# A minibinder for a TfoX N-terminal domain-containing protein, substitution by substitution

The target is a TfoX N-terminal domain-containing protein from Acetobacteraceae.

Target sequence: MNYDPAVLQKILTIPELAEFDLSFKPMFGGIMGYAGGKVFASLSNVGLALKMSGKDREALLALPGACALRYEPESAPSKTYVVVPESLHTRLDELKIWVARSIAALPAKKSH

Starting binder, 63 residues: QEFDPEAFERELREVERLYRRYGDHPVGKELRRALDFVPEEDDPPMKLGVLIYVRREALRRLQ

Every structure and every binding outcome described here was computed; nothing was measured in the laboratory.

## Step 1: Met46Asp

Met46Asp, applied to this binder, was predicted to yield a much looser binder of the target. Met46 sits in the binder's third helix, where its side chain lay against Leu69, Tyr71 and Tyr81 of the target. With aspartate there, the model no longer settled on a placement it could trust, so there are no new contacts to compare. A likely reason is that a short, negatively charged side chain is a poor replacement for a nonpolar one beside a leucine and two aromatic rings. The starting design remained the best design so far, with Met46 in place.

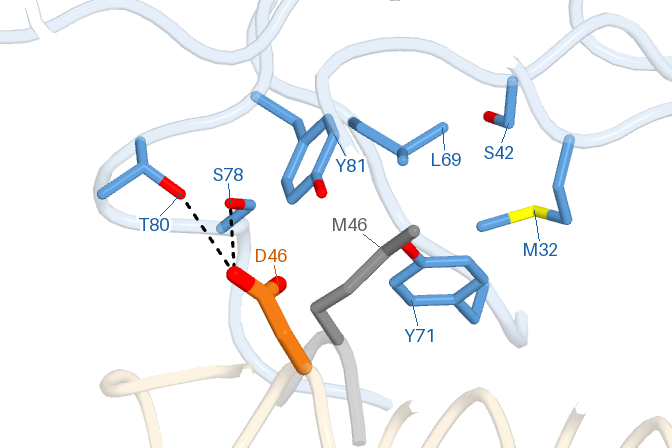
Close-up of Met46Asp, with the old side chain in gray, the new one in orange, and target residues including Leu69, Tyr71 and Tyr81 in blue. Only one of the repeated predictions is pictured each time, with dashes for its possible hydrogen bonds; the text follows the consensus of the predictions, so the two can differ.

## Step 2: Val50Ile

Quick pass on Val50Ile: it seemed to help, with clearly better predicted binding. Residue 50 is also in the third helix, one turn on from Met46. The valine had touched target Met27; the isoleucine rested on target Phe28 instead. Around it, the binder's Arg33, Ala34 and Phe37 all came into contact with Phe28, while Val27 let go of it. Arg33 also left target Lys25, and Asp43 left target Lys79. The extra carbon of isoleucine probably fills more of the nonpolar space around Phe28. Ile50 was carried forward.

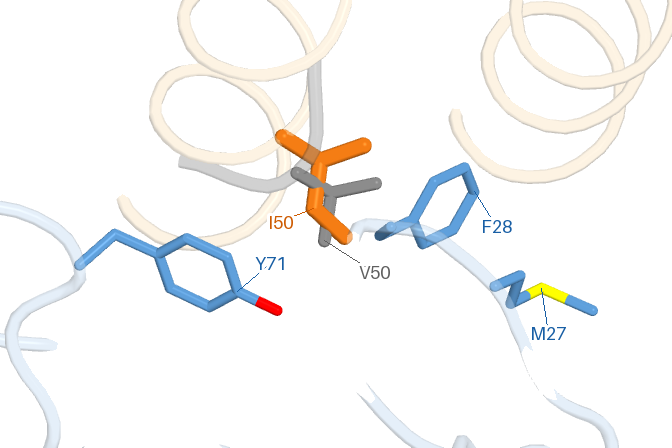
Close-up of Val50Ile, with target residues Met27, Phe28 and Tyr71.

## Step 3: Arg33Glu and Pro39Glu

Together, Arg33Glu and Pro39Glu improved predicted binding, again by a clear margin. Both positions are in the second helix. Arg33 had made a hydrogen bond to the backbone of target Pro26 and touched Met27 and Phe28. Glu33 kept those last two contacts and exchanged the hydrogen bond for a salt bridge with target Lys25. Residue 39 had no lasting contact with the target before or after.

Elsewhere, the binder's Arg56 added a salt bridge with target Glu74 to the one it already had with Glu72, and Tyr53 gained a hydrogen bond to the backbone of target Gly29. Placing a negative charge beside Lys25, where a positive one had been, plausibly helped, but the two substitutions were not tested apart. Both were carried forward.

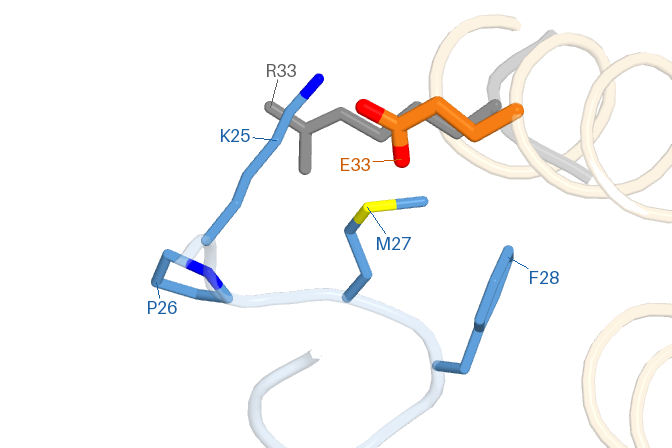
Close-up of Arg33Glu, with target residues Lys25, Pro26, Met27 and Phe28.

## Step 4: Glu33Leu and Arg56Ile

The Glu33Leu and Arg56Ile changes, made together, seemed to hurt, and the predicted loss was large. Glu33 had its salt bridge with target Lys25; Leu33 merely leaned on that lysine. In the third helix, Arg56 had bridged target Glu72 and Glu74, and Ile56 made no lasting contact at all. Some nonpolar contacts with target Met27 and Phe28 were gained and others lost.

The simplest inference is that charged target residues were left without partners, though the step cannot say which loss mattered more. Glu33 and Arg56 were kept.

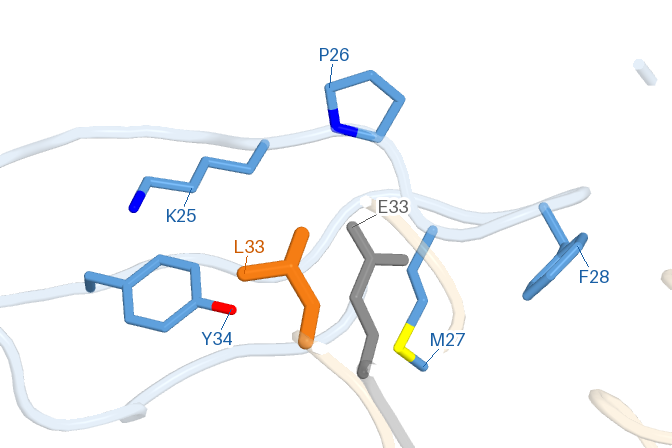
Close-up of Glu33Leu, with target residues including Lys25, Met27 and Phe28.

## Step 5: Pro44Gly, Pro45Trp and Ile50Val

What happened to predicted binding with Pro44Gly, Pro45Trp and Ile50Val was that it went down, by a lot. All three residues lie in the third helix, the first two near its start. Pro44 did not touch the target, and neither did Gly44. Pro45 had sat against target Ala76 and Pro77; Trp45 covered those and also Ser78 and Lys79. Val50 kept contact with target Phe28 but lost Tyr71.

Nearby, the binder's Asp43 gave up its hydrogen bond to the backbone of Lys79. The large tryptophan may have crowded that neighbor, but with three changes at once the blame cannot be assigned. None was retained.

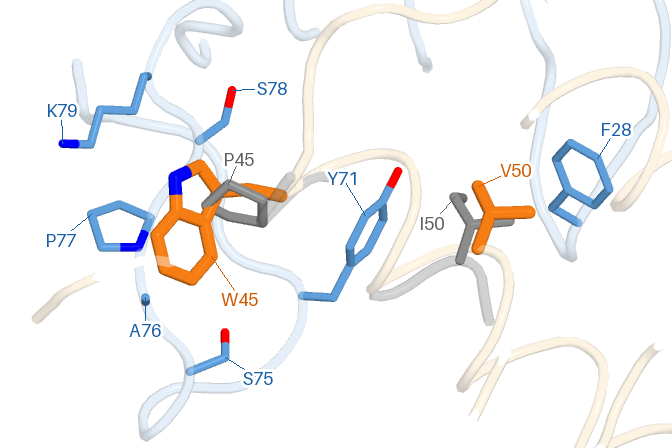
Close-up of Pro45Trp and Ile50Val, with target residues including Phe28, Tyr71, Ala76, Pro77 and Lys79.

## Step 6: Asp43Tyr and Ile50Arg

Relative to the best design so far, Asp43Tyr and Ile50Arg together made the binder a far poorer predicted binder of the target. Asp43 lies in the loop before the third helix, where it hydrogen-bonded with target Ser78 and Thr80 and with the backbone of Lys79 and Thr80. Tyr43 lost that network, turning to target Leu69, Tyr71, Ser78 and Tyr81. Ile50 had rested on target Phe28 and Tyr71, whereas Arg50 ended up close to Lys25, another positive charge.

The whole binder shifted on the target, so not every altered contact can be traced to one residue. Like charges at Lys25 probably did not help. Asp43 and Ile50 stayed.

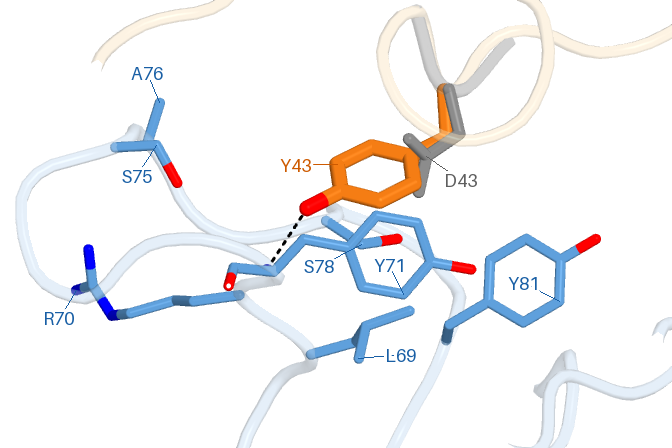
Close-up of Asp43Tyr, with the old binder laid onto the new pose and target residues including Leu69, Tyr71, Ser78 and Tyr81.

## Step 7: Gln1Arg

Gln1Arg, applied to this binder, was predicted to yield a looser binder of the target. Gln1, in the loop at the front of the chain, had only glancing contact with target Arg70, Pro73, Ala76 and Pro77. Arg1 settled against target Glu74. At the same time, the binder's Arg56 lost its salt bridge with that same glutamate, and Ile52 lost its contact with target Glu72.

Arg1 may have competed with Arg56 for Glu74, gaining a contact at the expense of an established one. Gln1 was kept.

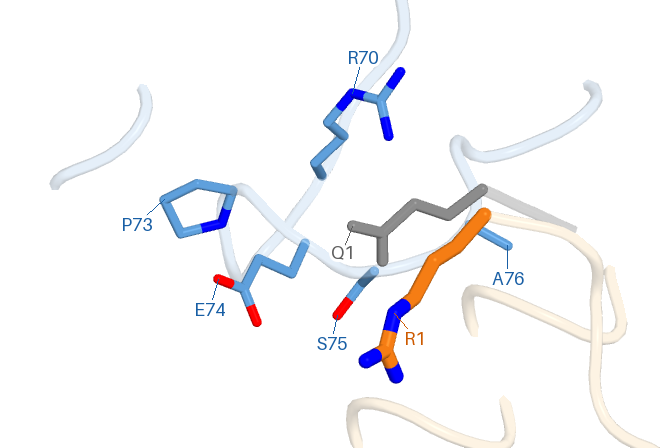
Close-up of Gln1Arg, with target residues including Arg70, Pro73 and Glu74.

## Step 8: Gln1Met, Glu2Pro and Asp24Asn

Quick pass on Gln1Met, Glu2Pro and Asp24Asn: as a set, they seemed to hurt predicted binding. Met1 moved onto target Glu74, an unpromising partner for a nonpolar side chain. Residue 2, also in the front loop, grazed target Ala76 both before and after. Residue 24, in a loop further along, made no lasting contact in either form. The binder's Glu40 also lost a salt bridge with target Lys38.

These contacts do not single out a cause, and all three substitutions were dropped.

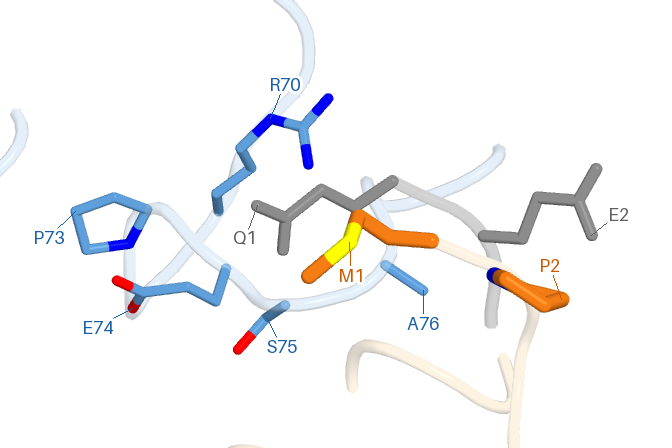
Close-up of Gln1Met and Glu2Pro, with target residues including Arg70, Glu74 and Ala76.

## Step 9: Glu33Pro, Ala34Met and Tyr53Asp

Glu33Pro, Ala34Met and Tyr53Asp together weakened predicted binding severely. In the second helix, Pro33 lost the salt bridge with target Lys25 and every other lasting contact, while residue 34 moved from target Phe28 to Met27 on becoming methionine. In the third helix, Tyr53 had touched target Phe28, Gly29 and Glu72 and hydrogen-bonded to the backbone of Gly29. Asp53 touched Tyr71 instead and placed its negative charge close to Glu72.

Both the lost charge pair and the new repulsion could have contributed; the step does not separate them. The three original residues were kept.

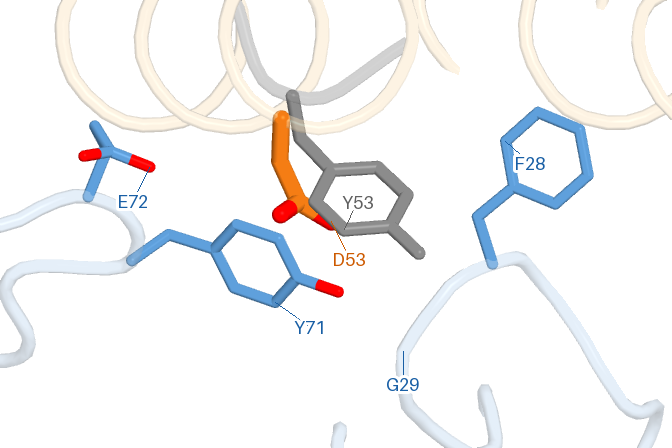
Close-up of Tyr53Asp, with target residues Phe28, Gly29, Tyr71 and Glu72.

## Step 10: Met46Phe

The Met46Phe change seemed to do nothing: predicted binding was about the same. Phe46 held on to target Leu69, Tyr71 and Tyr81, as methionine had, and reached Met32 as well. Set beside the aspartate tried earlier at this position, this suggests that the patch accepts more than one large nonpolar side chain. With no predicted gain, Met46 stayed.

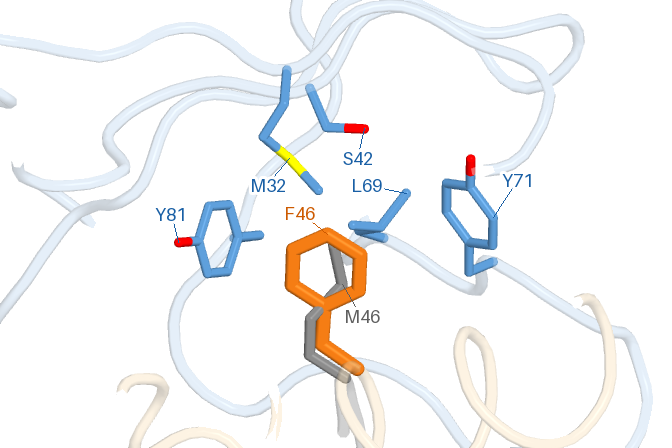
Close-up of Met46Phe, with target residues including Met32, Leu69, Tyr71 and Tyr81.

## Step 11: Glu30Asp and Glu33Gln

What happened to predicted binding with Glu30Asp and Glu33Gln was that it went down sharply. Glu30, in the second helix, had hydrogen-bonded to the backbone of target Phe28. Asp30, one carbon shorter, still touched Phe28 but lost the bond. Gln33 is close in size to glutamate but carries no charge, and its salt bridge with target Lys25 disappeared.

Either loss could have contributed, and the pair leaves them tangled. Both glutamates were retained.

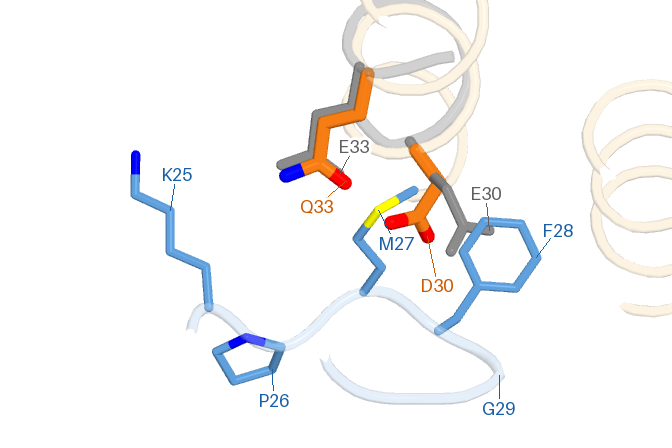
Close-up of Glu30Asp and Glu33Gln, with target residues including Lys25, Met27 and Phe28.

## Step 12: Phe37Trp

Relative to the best design so far, Phe37Trp made the binder a poorer predicted binder of the target. Phe37, in the second helix, touched target Phe28, Met32 and Val39, and Trp37 touched the same three. The binder's Tyr53 gained target Tyr71, while Glu40 lost its salt bridge with target Lys38.

The contact list does not account clearly for the drop. The bulkier ring system may simply fit less comfortably in the same space. Phe37 stayed.

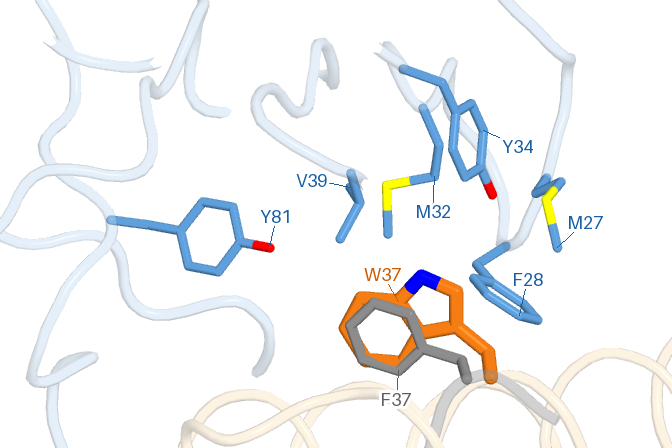
Close-up of Phe37Trp, with target residues including Phe28, Met32 and Val39.

## Step 13: Gln1Glu

Gln1Glu, applied to this binder, was predicted to yield a binder equivalent to the best design so far. The glancing contacts of Gln1 vanished, and Glu1 made no lasting ones of its own. That suggests the original contacts at this end of the chain were worth little. Gln1 was kept.

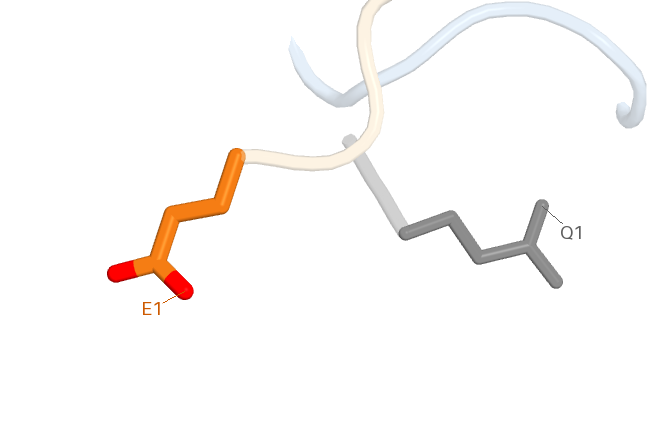
Close-up of Gln1Glu, with the old binder laid onto the new pose; no target residue is close enough to be drawn.

## Step 14: Pro5Arg, Glu41Asp and Leu48His

Quick pass on Pro5Arg, Glu41Asp and Leu48His: together they seemed to help, and predicted binding was clearly better. Residue 5, in the first helix, did not touch the target in either form. In the loop after the second helix, Asp41 preserved everything Glu41 had done: the salt bridge with target Lys51, and the hydrogen bond to and contact with Tyr81. In the third helix, Leu48 had no lasting contact, but His48 met target Ser75.

That new polar neighbor may have helped, though the gain belongs to the set. It came even though Glu40 again lost its salt bridge with target Lys38, so that bridge looks dispensable. All three substitutions were carried forward.

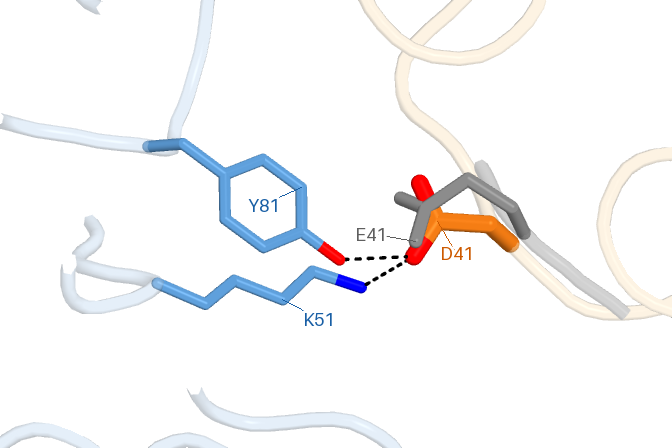
Close-up of Glu41Asp, with target residues Lys51 and Tyr81.

## Step 15: Pro45Tyr

Pro45Tyr weakened predicted binding. Pro45 had touched target Ala76, Pro77 and Lys79; Tyr45 touched all of these plus Ser78. The binder's neighboring Asp43 exchanged a contact with Lys79 for one with Thr80. More contact did not mean better predicted binding here, and the contacts do not show why. A large ring may be too bulky for the spot. Pro45 was kept.

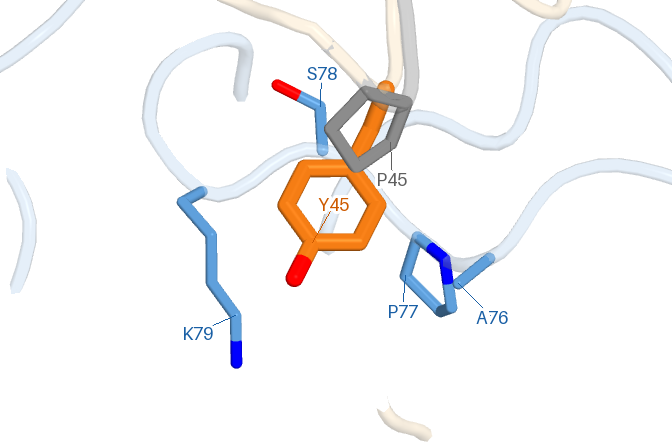
Close-up of Pro45Tyr, with target residues Ala76, Pro77, Ser78 and Lys79.

## Step 16: Glu30Ile

The Glu30Ile change seemed to do nothing to predicted binding. Ile30 only grazed target Phe28 and could not replace the hydrogen bond to its backbone. The binder's Tyr53 also lost its hydrogen bond to the backbone of Gly29. Since predicted binding held level, the Glu30 hydrogen bond is probably not essential. Glu30 stayed in the design.

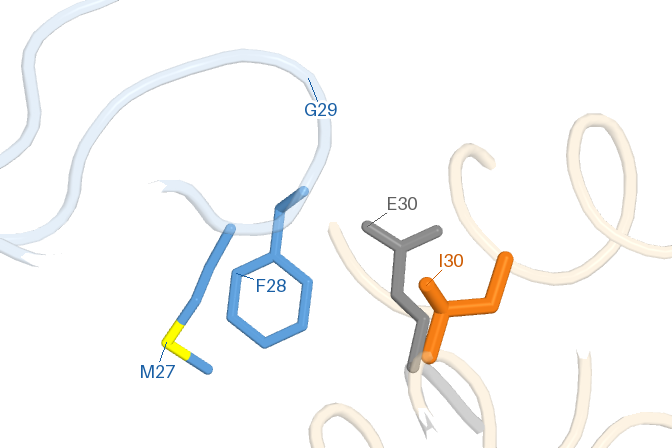
Close-up of Glu30Ile, with target residues Met27, Phe28 and Gly29.

## Step 17: Gln1Tyr, Phe3Leu and Glu33Tyr

What happened to predicted binding with Gln1Tyr, Phe3Leu and Glu33Tyr was that it went down, by a large margin. Tyr1 gained firmer contact with target Ala76 and Lys79, while Leu3, in the same front loop, lost the slight touch Phe3 had on Ala76. Tyr33 still met target Lys25, but without the salt bridge, and the binder's Ala34 and Phe37 both came away from Phe28.

Losing the charge pair at Lys25 is a plausible contributor, though not an isolated one. None of the three was retained.

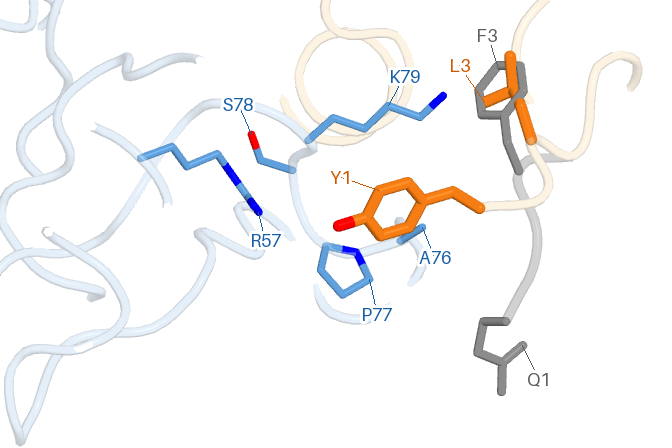
Close-up of Gln1Tyr and Phe3Leu, with the old binder laid onto the new pose and target residues including Ala76, Pro77 and Lys79.

## The final design

The overall best was the design from step 14, predicted to bind far better than the start. It carries Pro5Arg, Arg33Glu, Pro39Glu, Glu41Asp, Leu48His and Val50Ile.

Final binder sequence: QEFDREAFERELREVERLYRRYGDHPVGKELREALDFVEEDDDPPMKHGILIYVRREALRRLQ

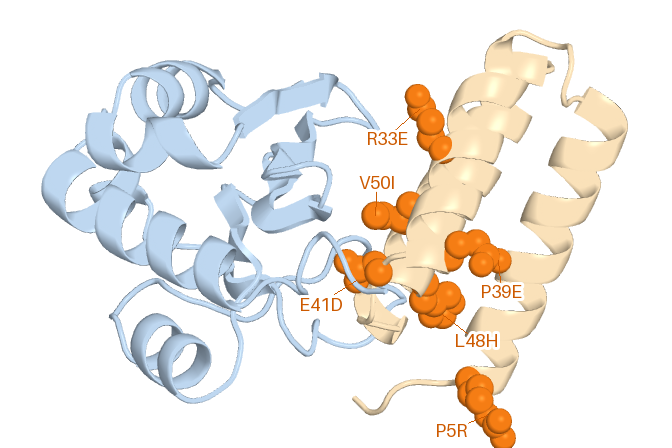
The whole final complex, with the target in pale blue, the binder in pale orange, and the side chains that differ from the start as orange spheres.

## What this target wants from a binder

The predictions favor a nonpolar core flanked by matched charges. At the center, position 46 needs a large nonpolar side chain against target Leu69, Tyr71 and Tyr81: methionine and phenylalanine were equivalent, and aspartate was far worse. Position 50 favors isoleucine near Phe28. Valine was poorer when compared alone, and arginine appeared only in a losing pair. Position 37 favors phenylalanine over tryptophan.

Around that core, the predictions favor a negative charge at position 33, facing target Lys25. Leucine, proline, glutamine and tyrosine all lost the salt bridge and all fared much worse, though always alongside other changes. Arg56 is its counterpart for target Glu72 and Glu74, with the same caution, since its one replacement came in a pair. An acid at position 41, either glutamate or aspartate, can pair with Lys51. Asp43 offers hydrogen bonds to the stretch from Ser78 to Thr80, and its only replacement also came in a losing pair.

Some positions ask for restraint. Proline at 45 was favored over tyrosine, and tryptophan there sat in a losing set, so large rings look unwise. Position 30 tolerated isoleucine. At position 1, arginine was worse and glutamate neutral, so the predictions offer little reason to build contacts there.

The things to avoid, then, are charge buried in the nonpolar center, a positive charge beside Lys25, a negative one beside Glu72, and added bulk valued only for the extra surface it touches.